The starting design is a 94-residue minibinder that lays its first strand and a helix against a largely helical patch of the bacterial ATP-dependent DNA helicase RuvB.

Target sequence: MITVSIKDEYAEILSNFGNLESAIDLALKRYTIEQITTKIAGLKQKNLNYQNKYKTDYFTFCQKIQQDETFINYIETKVEKLWEIDLSDWEFSYQGIIDWTVKLQTILLV

Starting binder: DIIYRQEFIILRKGLTVEFRIEIYESGELRLEISFSGGSKITFIFQVRRESDTSPSVTFLSVTEVGPLSEEDLKYAEEYAEPLAELHAKNALQL

Backbone model:
Amino acid sequence: MITVSIKDEYAEILSNFGNLESAIDLALKRYTIEQITTKIAGLKQKNLNYQNKYKTDYFTFCQKIQQDETFINYIETKVEKLWEIDLSDWEFSYQGIIDWTVKLQTILLV
Amino acid sequence: DIIYRQEFIILRKGLTVEFRIEIYESGELRLEISFSGGSKITFIFQVRRESDTSPSVTFLSVTEVGPLSEEDLKYAEEYAEPLAELHAKNALQL
Repeated sequence: MITVSIKDEYAEILSNFGNLESAIDLALKRYTIEQITTKIAGLKQKNLNYQNKYKTDYFTFCQKIQQDETFINYIETKVEKLWEIDLSDWEFSYQGIIDWTVKLQTILLV
Repeated sequence: DIIYRQEFIILRKGLTVEFRIEIYESGELRLEISFSGGSKITFIFQVRRESDTSPSVTFLSVTEVGPLSEEDLKYAEEYAEPLAELHAKNALQL
């Protein structure tokens, strides 16, 4: 558990809405959920953009780039010359969706 | 301590190439590229925050282990800075 100070102005106003501790807990939970869901939405959009760019899902893309040099030649010449940069960014978005979803599930149970 | 880590493997000319990226609390970024023959090359960059959303990376050093062909070295050098920039940017989003 950590302790932080809040400005007297906020404490005074929030106390008008009931128990101060409960009001702060609700505000923190709402803000945290909003921030997490916004991050997830952005990562999902990035993942979708890569799926549209490469015409495949992330797992299929990863299989092909490990097994199929004809596919690699195609994407390198017809889709994106620096596709390895996209791969790295795509993996970040895919894993980020998973990681932030776990954090969301955690906060929903608090 | 490591604050960001990513690894991935690709196929290149019938052989695997592994990329490993680590960013430390100090701002040091290590990018290691490992070739299937056992050779590897490690680039070290320093990451600095230029703005809330825009880091900068400065190349510090490169180290090679084992024999690297001129082609493999050129390949690694073409990707080092762009990858470092991408990962520094993504690390800010964590």

Along the binder's strand, Y4, Q6, F8 and I10 cover the target helix from W83 to F92. Binder L11 pairs its backbone with target I65, and the following loop hydrogen-bonds to target E69. The binder's helix, from Y75 to Q93, runs past target E84, I85, S88, D89 and F92 to reach K39. All structures and outcomes here are computed rather than measured, with each effect drawn from a comparison of predicted interfaces.

The first candidate makes the binder edits Y79→R and N90→H, both in the helix. Y79 rests on target L82, E84 and I85 and hydrogen-bonds to E84, while N90 hydrogen-bonds to target D89 and touches F92. Predicted affinity is far higher, and the candidate becomes the running best. R79 forms a salt bridge with E84 and a hydrogen bond to the backbone of target K81; H90 keeps the asparagine's contacts and adds packing on D89. A cation plausibly suits this acidic surface, though either edit could supply the gain.

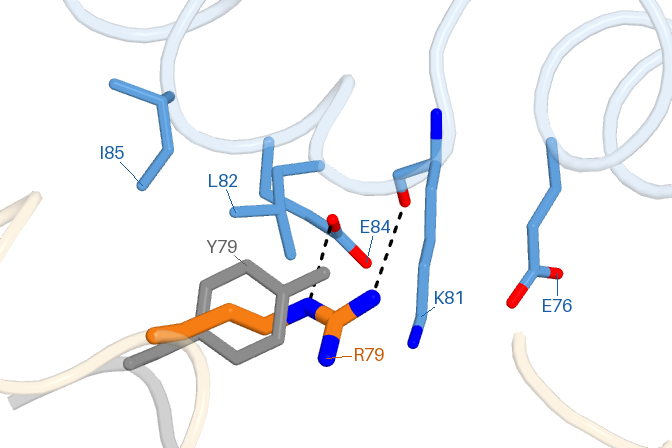
Y79→R near target K81, L82 and E84, with the old side chain gray, the new one orange and target residues blue. Only one of the repeated predictions is pictured each time, with dashes for its possible hydrogen bonds; a bond that most other predictions lack is treated as absent in the text.

Next come E22→T, in the second strand, and Y75→W, in the helix. E22 has no lasting contact with the target, whereas Y75 hydrogen-bonds to target E84 and leans on it. The pair performs about like the running best in silico and is not kept. T22 stays out of contact and W75 only grazes E84. The tyrosine's bond seems dispensable, perhaps because binder R79 already engages that carboxylate.

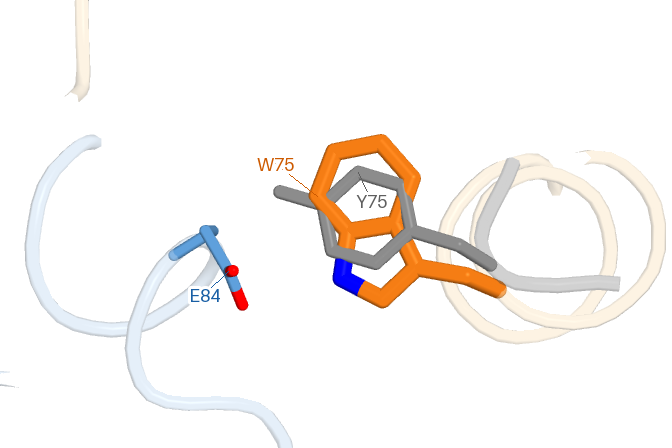
Y75→W beside target E84.

F19→L changes a second-strand residue that just brushes target E84, and P82→E a helix residue lying on target I85. Predicted affinity hardly moves, so the running best stands. Both new side chains keep those contacts. Binder Q6 loses its hold on target S88 while small packing gains appear nearby, suggesting that its bonds there are replaceable.

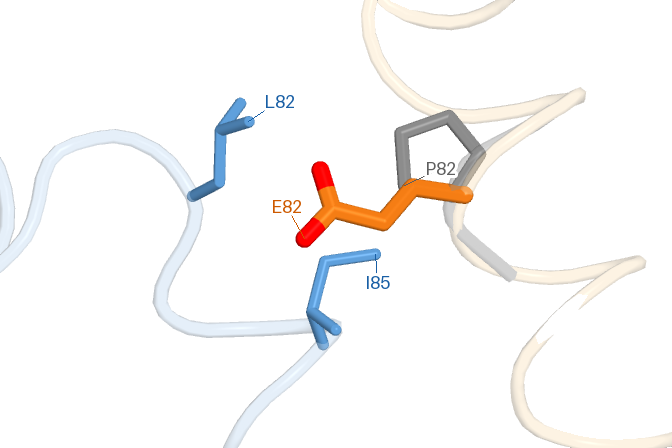
P82→E with target L82 and I85.

The following candidate edits the first strand with I10→F and L11→R. I10 sits on target W83 and E84; L11, besides its backbone bond, touches target Q66, Q67 and E69. Together they are expected neither to help nor to hurt, and are dropped. F10 extends to target I65 and I72, and binder R12 gains a salt bridge with target E76. R11 retains the backbone bond but packs only against Q66, so gains and losses may cancel.

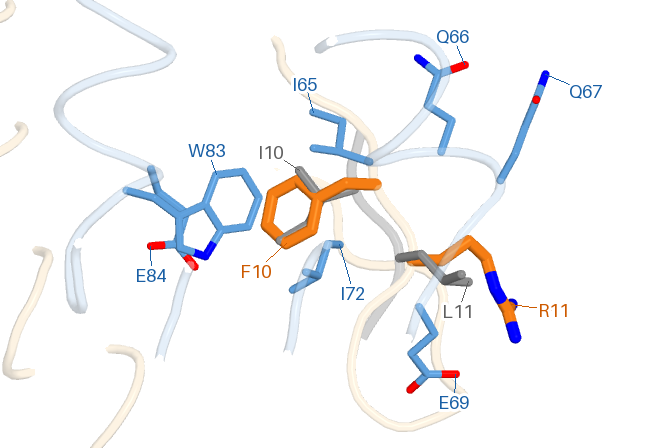
I10→F and L11→R among target I65, Q66, I72 and W83.

Q6→S in the strand and H87→N in the helix both change partners of target S88. Q6 hydrogen-bonds to its backbone and side chain, as well as to target E91, and H87 also bonds to the serine. This candidate outperforms the running best in silico, and both edits are carried forward. N87 preserves the bond to S88, while S6 scarcely reaches S88 or E91. These contacts do not explain the gain, although smaller side chains might let the surfaces settle together more easily.

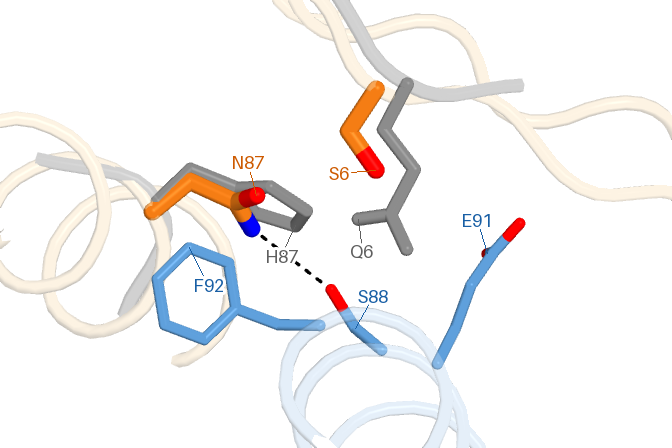
Q6→S and H87→N around target S88, E91 and F92.

On this new background, I9→Q alters the strand and G14→H the adjoining loop. Both old residues bond through their backbones, I9 to target Q66 and G14 to target E69. Predicted affinity is about the same, and neither edit is retained. Q9 loses its bond and only skims target I65 and Q66, whereas H14 adds packing and a further hydrogen bond with E69. The loop evidently has room for a side chain here.

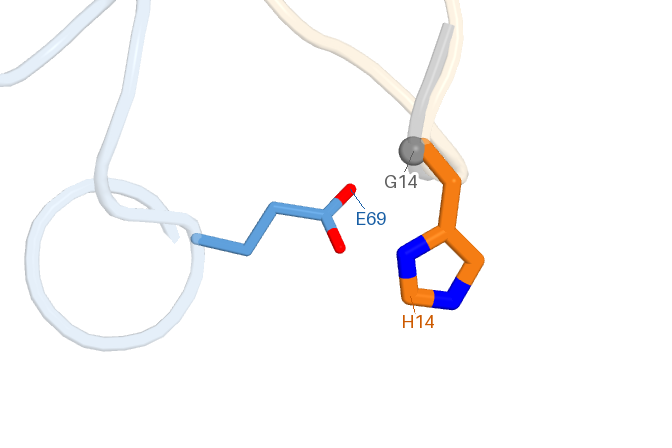
G14→H next to target E69.

Another strand pair is I10→M, at the residue lying against target W83 and E84, and R12→H, at one in marginal contact with target E69. The computed result is a tie, leaving the running best in place. M10 also reaches target I65, and H12 makes no stable contact. Elsewhere, binder S6 gains a hydrogen bond to target E91 and binder K13 loses its bond to E69, which looks like an even trade.

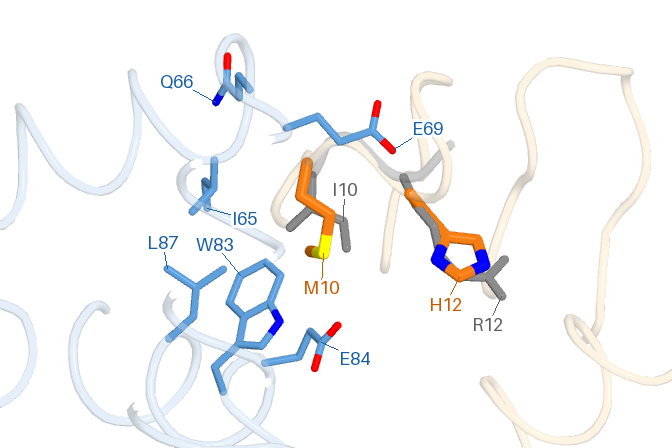
I10→M and R12→H with target I65, E69, W83 and E84.

I9→N is then combined with L86→Y. I9 supplies the backbone bond to target Q66, and L86 sits in the middle of the helix's contact face, on target I85, S88 and D89. The candidate underperforms badly in silico and is discarded. N9 gives up the Q66 bond, Y86 and binder F8 both lose S88, and binder Q93 loses its backbone bond to target K39. Since glutamine at position 9 shed the same bond without evident cost, I suspect the bulky tyrosine of wedging the helices apart.

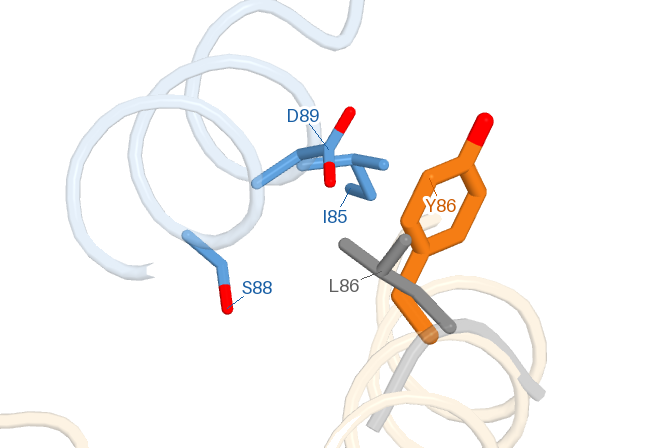
L86→Y against target I85, S88 and D89.

The same positions next receive I9→Q and L86→M, again replacing the partner of target Q66 and the leucine over target I85, S88 and D89. Predicted affinity stays level, and the running best is unchanged. Q9 makes only faint contact, and M86 and binder F8 both lose S88, but the bond to target K39 survives. Losing S88 packing is therefore unlikely to explain the previous drop by itself; flexible methionine may fit where a rigid ring cannot.

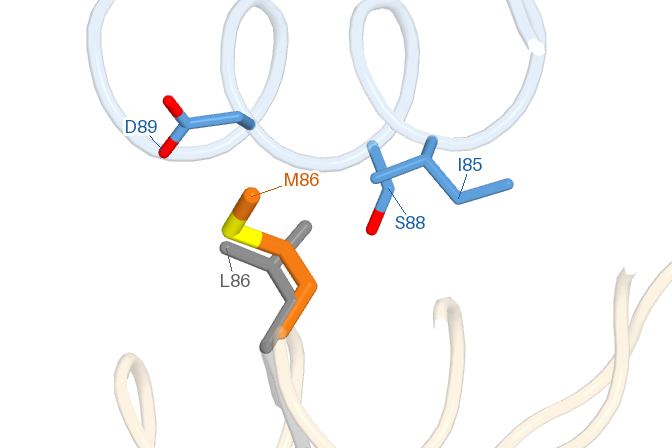
L86→M against target I85, S88 and D89.

F8→M and H90→V involve both strand and helix. F8 lies over target L87 and S88, while H90 hydrogen-bonds to target D89 and packs against D89 and F92. These edits are expected to hurt greatly and are not adopted. M8 keeps its neighbours and adds target E84, but V90 retains only F92. Binder N87 loses its bond to S88, and binder Q93 lets go of target K39 and F92. The losses cluster near position 90, which points to valine without clearing methionine.

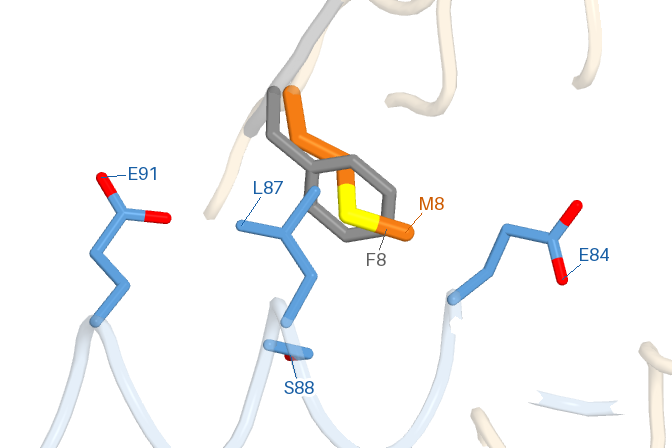
F8→M near target E84, L87, S88 and E91.

The next candidate carries K13→N and R79→P. In the loop, K13 bonds through its backbone to target E69; R79 bridges to target E84, bonds to K81 and rests on L82 and I85. Predicted affinity is far lower, and the edits are dropped. No reliable binding pose emerges, so new contacts cannot be read. Proline would remove the positive charge and could distort the helix, making it the likelier cause.

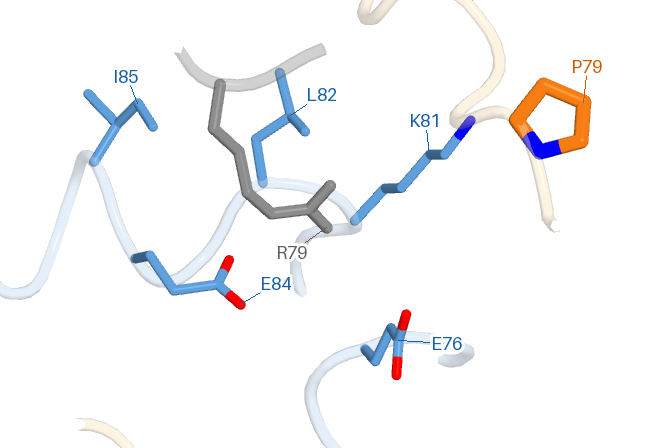
R79→P laid onto the earlier design's pose, with target K81, L82, E84 and I85.

I9→W and H90→Y put larger aromatics in place of the strand residue bonded to target Q66 and the histidine on target D89 and F92. In silico the candidate underperforms by a wide margin and is set aside. Locally little is lost: W9 keeps its bond and adds packing on Q66, and Y90 makes the same kinds of contact as histidine. However, binder F8, Q93 and L94 lose contacts with target S88, K39 and F92, respectively. Either ring may shift the binder, and a bond to D89 is apparently not enough.

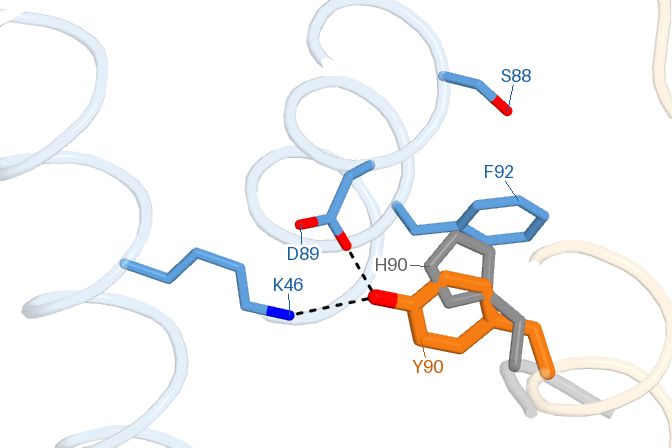
H90→Y with target K46, S88, D89 and F92.

I10→M returns, now with Q93→M at the end of the helix. I10 contacts target W83 and E84, and Q93 touches target F92 while its backbone bonds to K39. There is no appreciable change in predicted affinity, so neither is kept. M10 exchanges E84 for target I65, and binder I9 loses its bond to target Q66. M93 reproduces the glutamine's contacts, implying that the side-chain amide is not needed.

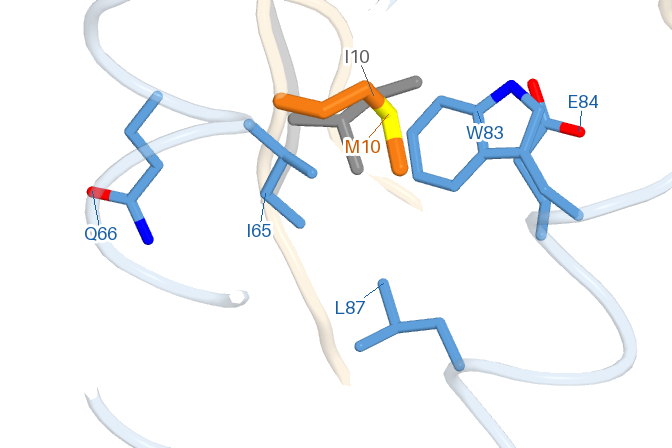
I10→M among target I65, Q66, W83 and E84.

I10→E comes with R79→Y, which restores the starting tyrosine. Both old residues meet target E84, I10 by packing against it and W83, and R79 through its salt bridge. Predicted affinity falls steeply, and the running best holds. E10 still packs there but brings a negative charge close to E84, while Y79 touches target L82 and E84 with neither the salt bridge nor the K81 bond. Replacing attraction with repulsion probably accounts for the drop, though each edit's share is unknown.

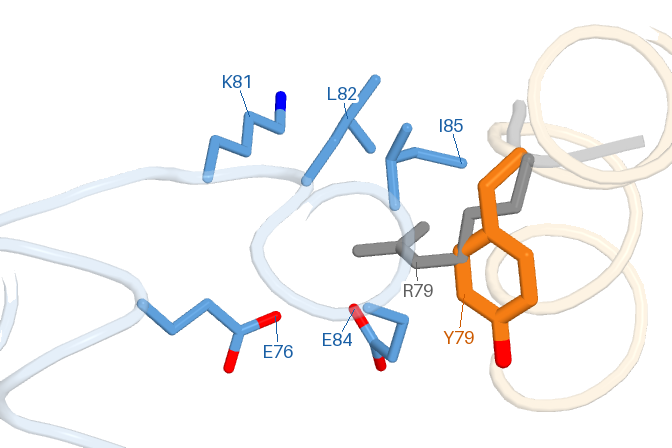
R79→Y near target K81, L82, E84 and I85.

G14→N changes the loop glycine bonded to target E69, and H90→A the histidine against target D89 and F92. The pair is expected to hurt considerably and is left behind. N14 maintains the backbone bond, but A90 reaches only F92, and binder F8, Q93 and L94 again lose contacts. Because position 14 accepted histidine earlier, the more plausible cause is that alanine leaves this end of the helix poorly anchored.

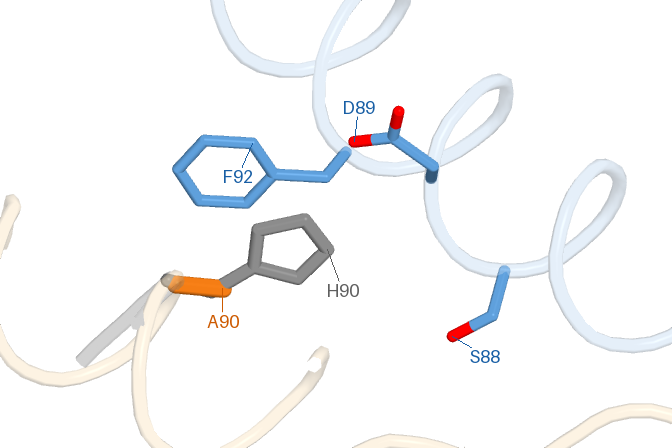
H90→A beside target S88, D89 and F92.

L11→R is now paired with R79→E. L11 has its backbone bond to target I65 and lies along Q66, Q67 and E69; R79 holds target K81 and E84. This candidate underperforms in silico and is not carried on. R11 keeps only packing on Q66, and E79 sets its carboxylate beside that of E84. Binder I9 loses its bond to Q66, and binder E78 its salt bridge with K81. R11 was tolerated alongside F10, so the charge reversal is the stronger suspect, although the loosened strand may contribute.

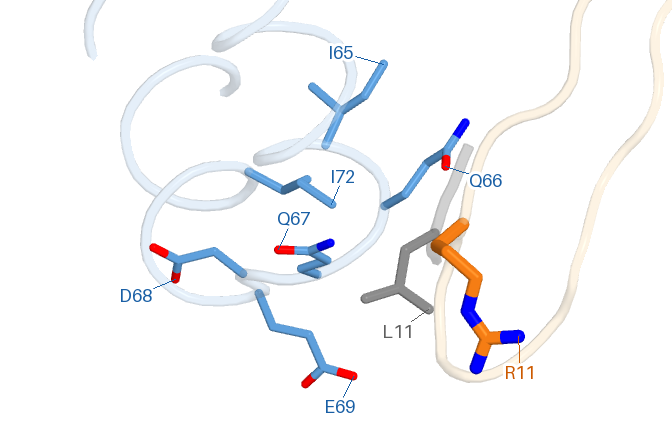
L11→R along target I65, Q66, Q67 and E69.

K13→Y and Q93→W introduce aromatics at opposite ends of the interface. The old residues use their backbones to bond to target E69 and K39, respectively, and Q93 also touches target F92. The candidate roughly matches the running best in silico and does not replace it. Both bonds persist, and W93 spreads over target K39, L43, F92 and W100. There is room for bulk at this edge, but the contacts do not show why the extra packing brings no gain.

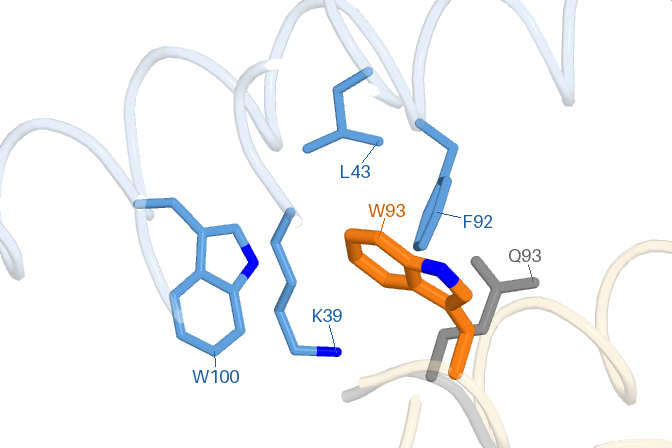
Q93→W with target K39, L43, F92 and W100.

I10→R replaces the strand residue on target W83 and E84, while E78→V replaces the helix glutamate salt-bridged to target K81. Predicted affinity is essentially unchanged, and the edits are not taken up. R10 keeps the packing and adds a salt bridge to E84, and V78 settles on target L82. However, the bridge to K81 disappears, along with binder R79's bond to K81 and binder I9's to target Q66, so the new charge pair may merely offset those losses.

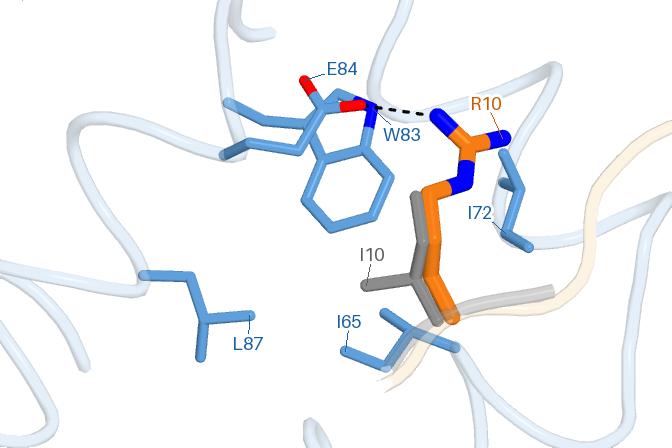
I10→R among target I65, I72, W83 and E84.

The best design overall is the fifth candidate, which carries Y79→R, N90→H, Q6→S and H87→N. Its interface is confidently modelled, and its predicted affinity is far higher than that of the starting design.

Final binder: DIIYRSEFIILRKGLTVEFRIEIYESGELRLEISFSGGSKITFIFQVRRESDTSPSVTFLSVTEVGPLSEEDLKYAEERAEPLAELNAKHALQL

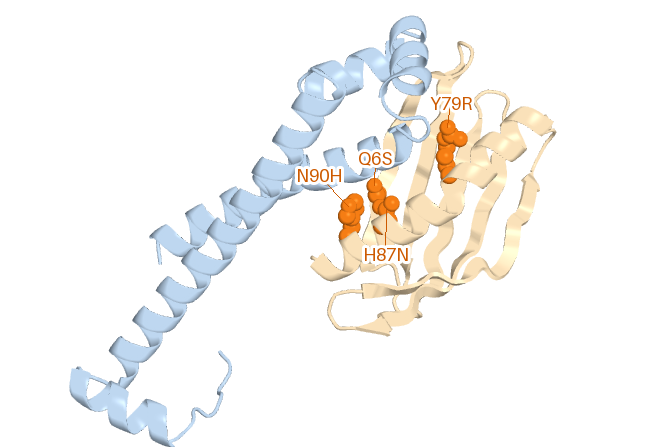
The whole final complex, with the target pale blue, the binder pale orange and the side chains that differ from the start as orange spheres.

For this face of RuvB, the predictions favor a binder helix anchored at target E84 and D89. At binder position 79 they favor arginine, which pairs with E84 and reaches the backbone of target K81. At position 90 they favor histidine, which bonds to D89 while lying on target F92. Between these, position 86 suits leucine or methionine over target I85, and the small polar pair S6 and N87 is preferred near target S88. On the binder's strand, F8 covers target L87 and S88, position 10 accepts hydrophobic side chains or arginine against target W83, and the backbone of L11 and the following loop bonds to target I65 and E69. Binder positions 14, 75, 82 and 93 appear tolerant, and extra contacts at the edges bring no clear predicted gain.

The predictions argue against acidic residues at binder positions 10 and 79, proline or a return to tyrosine at 79, tyrosine at 86, and alanine, valine or tyrosine at 90. Since every candidate changes two residues, each of these preferences is an inference from paired edits.